# Substitutions in a nanobody against a ribosomal subunit interface protein

The target is the ribosomal subunit interface protein from Candidatus Yanofskybacteria.

Target sequence: MRIDIFAKNLELTDPIKVFIENKIGGLEKLFKPNDNVSARVEISRTTKRHKSGEVFYAEANFNAGGQLLRANAEDLDVRNAITNVKDALKIEIKKFKERKKDLKRKPKK

Starting nanobody (VHH), numbered sequentially along the chain: QVQLAETGGGLVQPGGARTLSCAASESISDNISVGWYRQAPGKPRELVAEIDWYDHTFYGDSLKGRFTISRDNAANTVNLQMNNLAPEDTALYYCNADKYVGGYIYDYWGQGTQVTVSS

In silico complex, binder last:
């Protein structure tokens, strides 16, 4: 599965790339090997201030066979933000698969 | 550096329509996502719509399907069609570009164009 990773206002380190690839890339197992899936993942340091530190933002645009699914999250820890995005995408993928399953039912003539 | 120029603002009657246009100084065909944001007095800036170079579109929750974003690669512009305008749509509308290069995102903002919906 192709995952394009981008950062804004923070350094995009190899550990963060691997973490994203594991979390978002793991969603590929919800699809068949022939399914065309890819994602664009964005992480950023926001300008928001919190007493415990900086606020991080993560977003993923997940392409499931031409249908785009988006999720985002904020957290004080960028890895938590990415995990929350993965969890939200899993919900959107489930909804997408149920909608796709319903459309394949034979309609009454 | 991406420069953005907004046009199409002005005064409009309630229920009216208006098209905003954003001209970009660089090609938007392959690595630039363009969005419209708005800010009414005393309110935070909010996303109105955005479109990427695959023509994937996203809209802010408050628009109720009244707005349509599109891009014209030949003119190198992004347009916002606004229909059924109401006084709550009165705001300064900003064009924004996110340029994706080298694993990083660089953002650029226009000066904004005022849309005023008279009662």
């Amino acid at each position: 599965m192709r995952i394009d990773i981008f950062a804004k206002n923070l350094e995009l380190t190899d550990p963060i790339k691997v973490f994203i690839e594991n979390k978002i890339g793991g969603l590929e197992k919800l699809f068949k090997p022939n399914d065309n899936v890819s994602a664009r993942v964005e992480i950023s340091r926001t300008t928001k201030r919190h007493k415990s530190g900086e606020v991080f933002y993560a977003e993923a645009n997940f392409n499931a066979g031409g249908q785009l699914l988006r999720a985002n999250a904020e957290d004080l820890d960028v890895r938590n933000a990415i995990t929350n995005v993965k969890d939200a995408l899993k919900i959107e993928i489930k909804k997408f698969k149920e909608r796709k399953k319903d459309l394949k039912r034979k309609p009454k003539k | 550096q991406v420069q953005l120029a907004e046009t199409g603002g002005g005064l409009v009657q309630p229920g009216g329509a208006r098209t905003l246009s954003c001209a970009a100084s660089e090609s938007i065909s392959d690595n630039i996502s363009v969005g419209w944001y708005r800010q009414a007095p005393g309110k935070p800036r909010e996303l109105v719509a955005e479109i990427d170079w695959y023509d994937h579109t996203f809209y802010g929750d408050s628009l109720k399907g009244r707005f349509t974003i599109s891009r014209d690669n030949a003119a190198n512009t992004v347009n916002l069609q606004m229909n059924n305008l109401a006084p709550e749509d009165t705001a300064l509308y900003y064009c924004n570009a996110d340029k994706y290069v080298g694993g990083y995102i660089y953002d650029y903002w226009g000066q904004g164009t005022q849309v005023t919906v008279s009662s």

Every structure and binding outcome described here is a computed prediction, and none has been measured.

## 1. Y104N+D107A

The interaction made by the Y104N+D107A variant is predicted to lose much of its strength against the running best, here the starting design. In the binder's CDR3, Y104 rests against target A7 and hydrogen-bonds to the backbone of target L12, while D107 forms a salt bridge with target K8. With the ring and the charge removed, the variant cannot be placed reliably on the target. Either loss could be responsible, and neither substitution is kept.

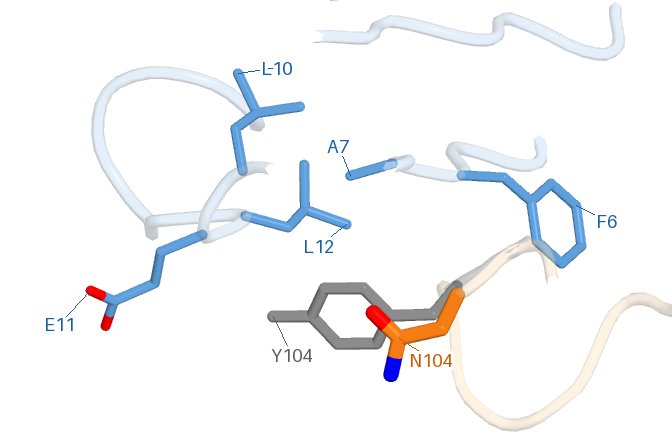
Y104N is overlaid on the earlier design's pose near target F6, A7 and L12, with the old side chain gray, the new one orange and target residues blue. Throughout, dashed lines are the polar contacts of just the one model drawn; the text follows the consensus of the predictions, so the two can differ.

## 2. S33K+D98R

Taken together, S33K+D98R appear in the prediction to favor binding strongly. Neither S33 in CDR1 nor D98 in CDR3 has a steady partner on the target, whereas K33 and R98 both form salt bridges with target E42. Binder I105 also gains packing against target A7.

Pairing with the acidic residue seems to outweigh the like charges nearby, target R40 and R70 for K33 and target K8 for R98. The share of each substitution is unresolved, and both are carried forward as the running best.

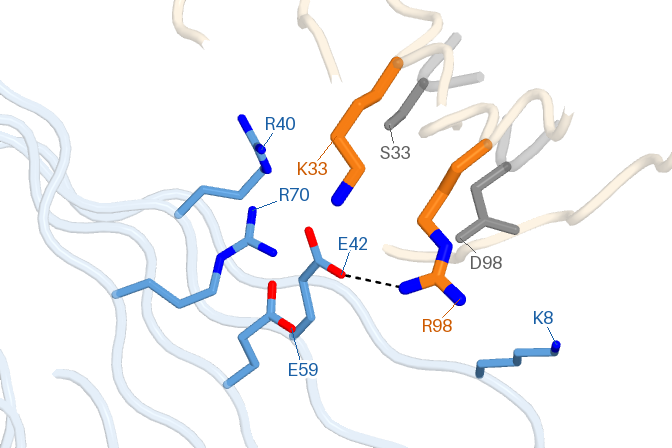
S33K+D98R is shown with target K8, R40, E42, E59 and R70.

## 3. G103D

Carrying G103D, the nanobody is expected to be a far weaker binder than the running best. G103 in CDR3 makes a backbone-to-backbone hydrogen bond with A7, on a target strand, and the aspartate variant yields no dependable complex. Glycine has no side chain and unusual backbone freedom, either of which may suit such a close approach. G103 stays.

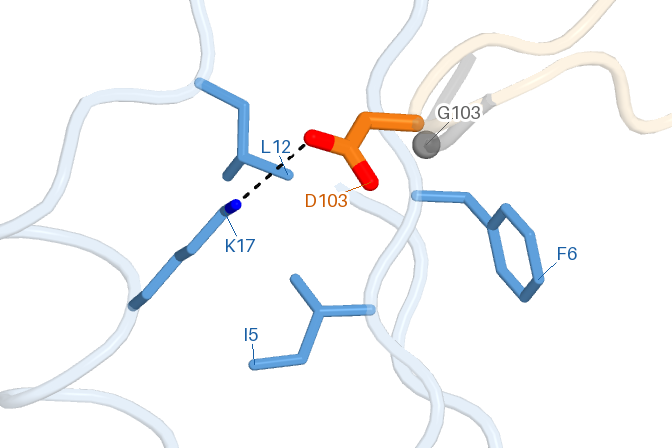
G103D is shown with target I5, F6, L12 and K17.

## 4. I105P

The modelled interface for I105P is much worse than that of the running best. I105 in CDR3 lies against target F6, A7, K8 and E42, and its backbone hydrogen-bonds to that of A7. No convincing binding arrangement emerges for the variant. Proline lacks an amide hydrogen and restricts the chain, so it plausibly disturbs both backbone pairing and packing. It is not adopted.

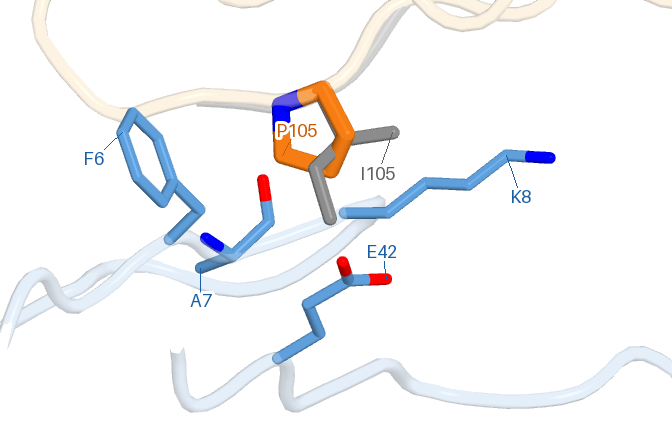
I105P is overlaid on the earlier design's pose beside target F6, A7, K8 and E42.

## 5. I105W

I105W, compared with the running best, is predicted to reduce affinity for the target sharply. Unlike proline, tryptophan retains the backbone amide hydrogen, yet this variant also has no well-defined position on the target. The space that isoleucine fills among target F6, A7, K8 and E42 may be too small for an indole ring, which suggests that hydrophobicity alone is insufficient. I105 is retained.

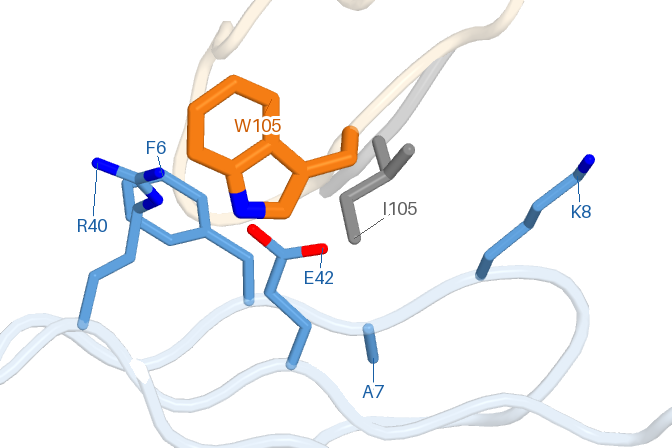
I105W is overlaid on the earlier design's pose beside target F6, A7, K8, R40 and E42.

## 6. F58W+Y104K

The computed interaction of the F58W+Y104K variant loses strength against the running best. In CDR2, W58 lies against target R70 as F58 does. Y104 packs against target A7 and L12 and hydrogen-bonds to the L12 backbone, but K104 only grazes target F6 and A7.

Elsewhere, binder K33 gains a salt bridge with target E59, and binder D52 loses its bridge to target R40. The lost tyrosine contacts are a plausible cause, although F58W may contribute. Both substitutions are dropped.

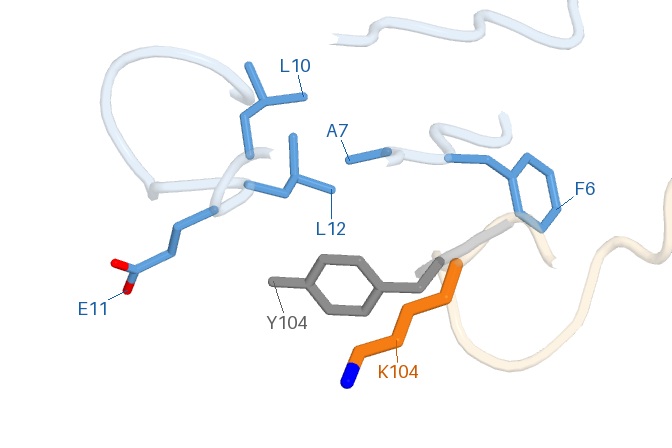
Y104K is shown with target F6, A7, L10, E11 and L12.

## 7. E50Q+G103E

As a pair, E50Q+G103E appear to disfavor predicted binding heavily. At CDR2 position 50, a salt bridge with target R70 becomes a hydrogen bond. E103 keeps the backbone bond to target A7, meets target L12 and forms a salt bridge with target K17, while binder K33 gains one with target E59.

Binder Y104, however, loses both its packing and its hydrogen bond at target L12. The new side chain at 103 may displace its neighbor, and neutralizing position 50 may add to the cost. The running best is unchanged.

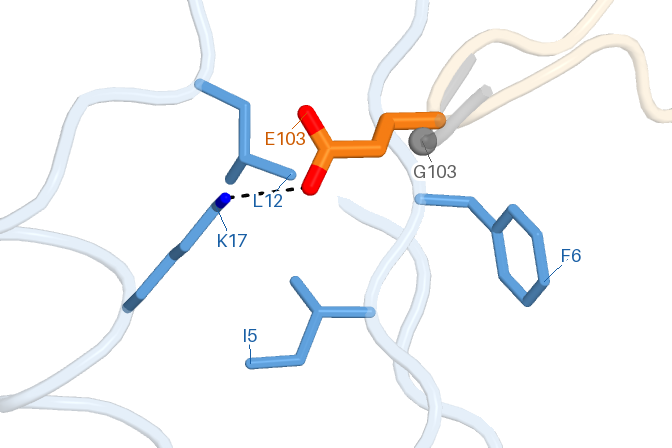
G103E is shown with target I5, F6, L12 and K17.

## 8. Y100F

With Y100F, the nanobody is predicted to be a weaker binder than the running best. Y100 in CDR3 sits against target F6, R40 and E42 and hydrogen-bonds to E42. Phenylalanine preserves the packing but cannot make that bond. Because the residues differ only by a hydroxyl group, the comparison suggests that this polar contact is useful. Y100 stays.

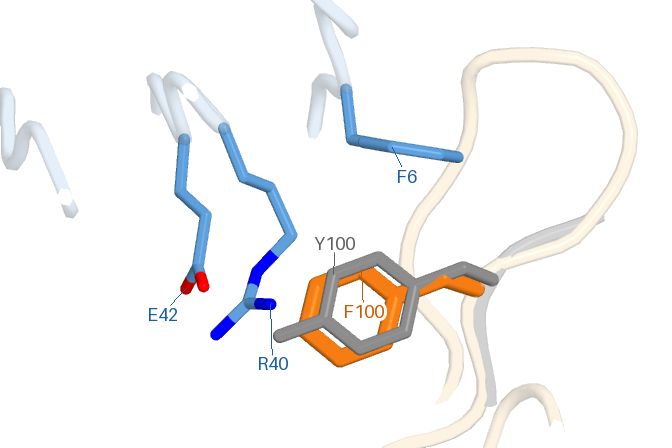
Y100F is shown with target F6, R40 and E42.

## 9. Y100I

For Y100I, the computed interface is far poorer than that of the running best. Isoleucine removes both the hydroxyl that bonds to target E42 and the ring that covers target F6 and R40, and no reliable complex results. Set beside the milder loss with phenylalanine, this suggests that a flat aromatic surface matters in its own right. The substitution is discarded.

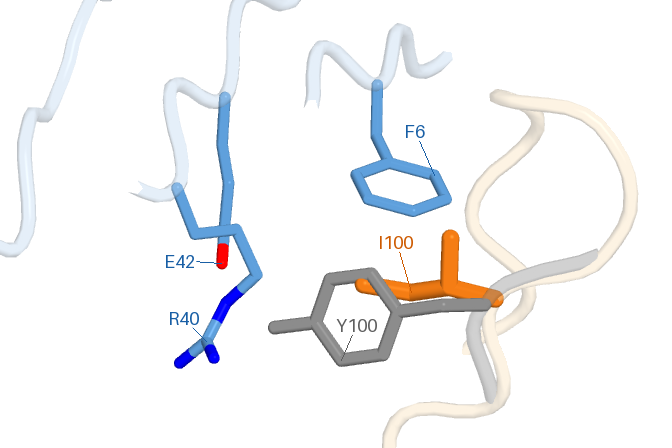
Y100I is overlaid on the earlier design's pose beside target F6, R40 and E42.

## 10. Y54L+Y100R

Relative to the running best, Y54L+Y100R is predicted to reduce affinity greatly. Y54 in CDR2 makes only glancing contact with target R2, whereas Y100 engages target F6, R40 and E42. The variant's placement is too uncertain to assign new contacts. Trading the ring for a positive charge beside target R40 is a likely cause, though an effect of Y54L cannot be excluded. Neither is kept.

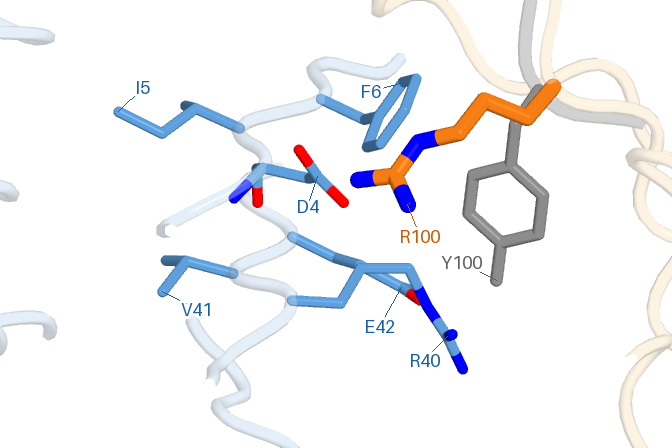
Y100R is overlaid on the earlier design's pose near target D4, F6, R40 and E42.

## 11. H56R+F58L

The modelled interaction of the H56R+F58L variant loses strength against the running best. Both CDR2 positions keep their packing partners, target L68 for position 56 and target R70 for position 58. The backbone of binder T57 gains a hydrogen bond to target R70, and binder K33 is no longer close to that arginine.

R56, however, brings a positive charge near target R40. This repulsion, or the loss of the ring at 58, may outweigh the gains. H56 and F58 remain.

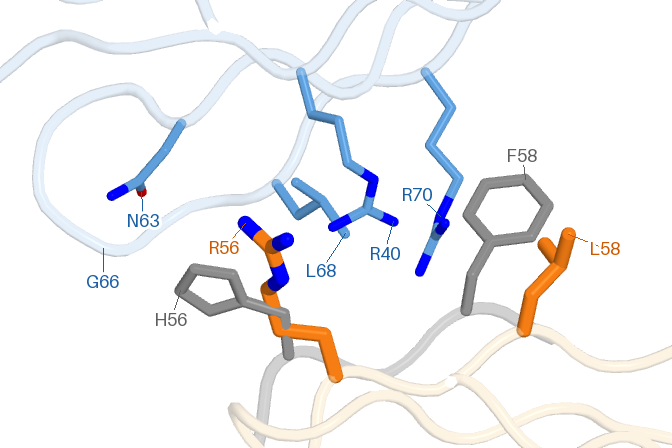
H56R+F58L is shown with target R40, N63, G66, L68 and R70.

## 12. D52Y+G103I

In combination, D52Y+G103I appear to disfavor binding strongly in the prediction. D52 in CDR2 forms a salt bridge with target R40, whereas Y52 merely brushes target R40, E42, N61 and R70. I103 keeps the backbone bond to target A7 and adds packing against target L12.

Binder Y100 loses its packing against target R40, as does binder Y104 against target A7, and binder K33 is no longer near target R40. The missing salt bridge and crowding at 103 are both plausible causes. The pair is not carried forward.

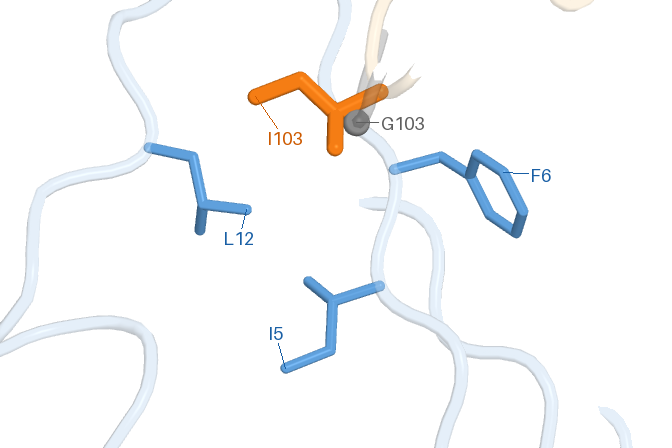
G103I is shown with target I5, F6 and L12.

## 13. E50D

Carrying E50D, the nanobody is expected to be a stronger binder than the running best. Both glutamate and aspartate at this CDR2 position form a salt bridge with target R70, so the contacts do not explain the gain. The shorter side chain may hold the charge in a better position or give up less flexibility on binding. E50D joins S33K+D98R in the running best.

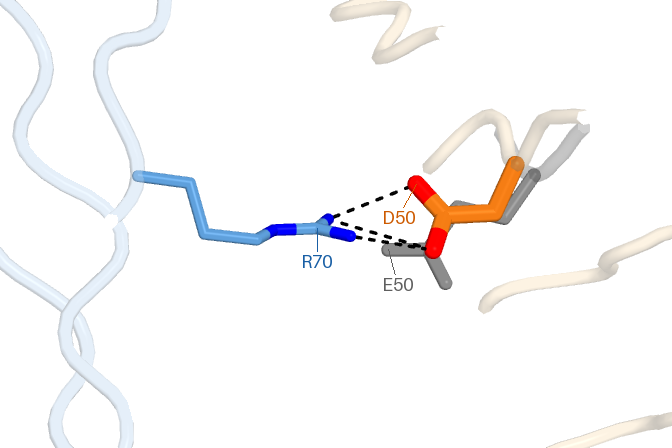
E50D is shown with target R70.

## 14. K33D

The predicted interface for K33D is much worse than that of the running best. In that design, binder K33 forms its salt bridge with target E59 and lies near target R40 and R70. Aspartate might seem to suit those arginines, but the variant finds no credible placement. The acidic target residues E59 and E42 may matter more at this position, and the binder's D50 and D52 already pair with the arginines. K33 stays.

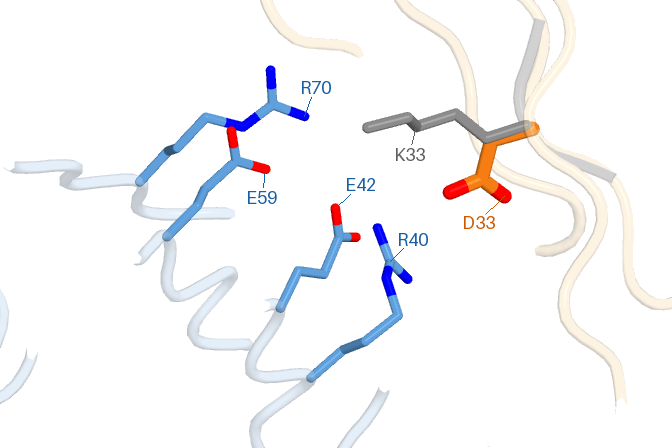
K33D is overlaid on the earlier design's pose beside target R40, E42, E59 and R70.

## 15. K33L+I105V

K33L+I105V, compared with the running best, is predicted to reduce affinity by a wide margin. L33 cannot form the salt bridge with target E59 and only skims target R40 and R70. V105 retains the backbone bond to target A7 and contact with target E42, but loses packing against target F6, A7 and K8.

The binder shifts on the target, and its R98 is no longer near target K8. Lost charge pairing and reduced packing could each contribute. Neither substitution is adopted.

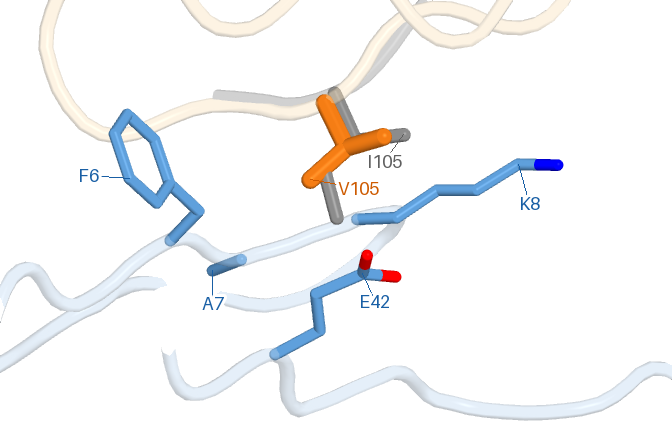
I105V is shown with target F6, A7, K8 and E42.

## 16. G103V+Y104V

Following G103V+Y104V, computed affinity decreases steeply from that of the running best. V103 preserves the backbone bond to target A7 and reaches target L12, but V104 scarcely meets target A7, against which the tyrosine packs. Binder H56 also loses contact with target N63 and L68. Added bulk at 103 and a smaller residue at 104 may seat the binder less well, although their effects cannot be separated. Both are dropped.

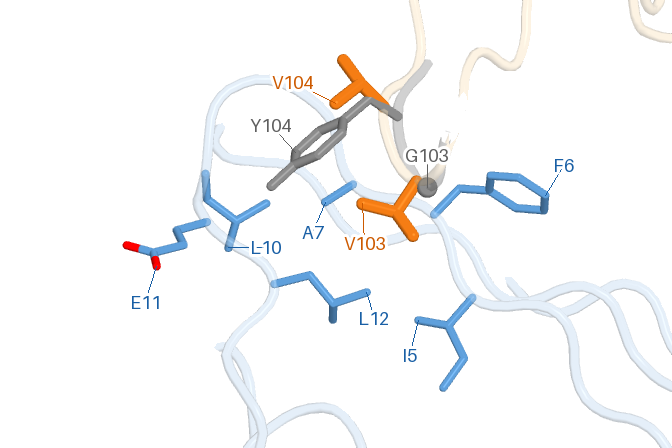
G103V+Y104V is shown with target I5, F6, A7, L10, E11 and L12.

## Final design and target preferences

The best design overall carries S33K+E50D+D98R. It is predicted to bind far better than the starting nanobody, and its interface is modelled with confidence.

Final sequence: QVQLAETGGGLVQPGGARTLSCAASESISDNIKVGWYRQAPGKPRELVADIDWYDHTFYGDSLKGRFTISRDNAANTVNLQMNNLAPEDTALYYCNARKYVGGYIYDYWGQGTQVTVSS

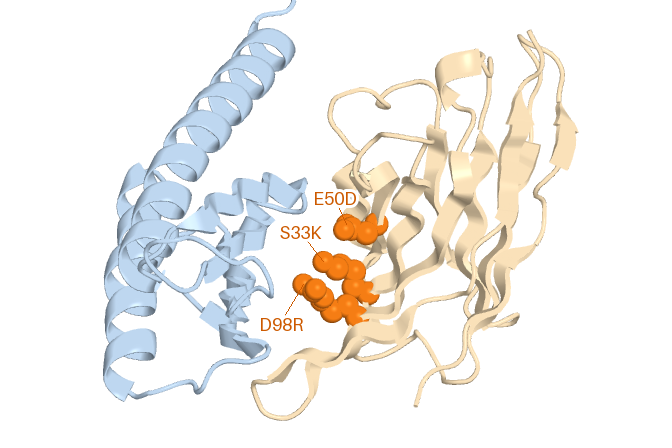
The whole final complex is shown with the target pale blue, the binder pale orange and the side chains that differ from the start as orange spheres.

The predictions favor a CDR3 that pairs its backbone with target A7 through G103 and I105. Isoleucine suits position 105, where proline and tryptophan each fare much worse. Tyrosine is preferred at 100, apparently for both its ring against target F6 and R40 and its hydroxyl toward target E42. Every variant with a side chain at 103 or without tyrosine at 104 fares worse, although only G103D tests either position alone.

The predictions also favor matching the target's mixed charges locally. Basic K33 and R98 on the binder pair with target E59 and E42, while acidic D50, D52 and D107 pair with target R70, R40 and K8, respectively. Aspartate is preferred to glutamate at 50. Binder W53, H56 and F58 add packing across target R40, N63, L68 and R70, although their individual contributions, like those of D52 and D107, are not isolated.

On this computed evidence, the changes to avoid are reversing or removing the paired charges, adding bulk at 103, losing the rings at 100 and 104, and reshaping the side chain at 105.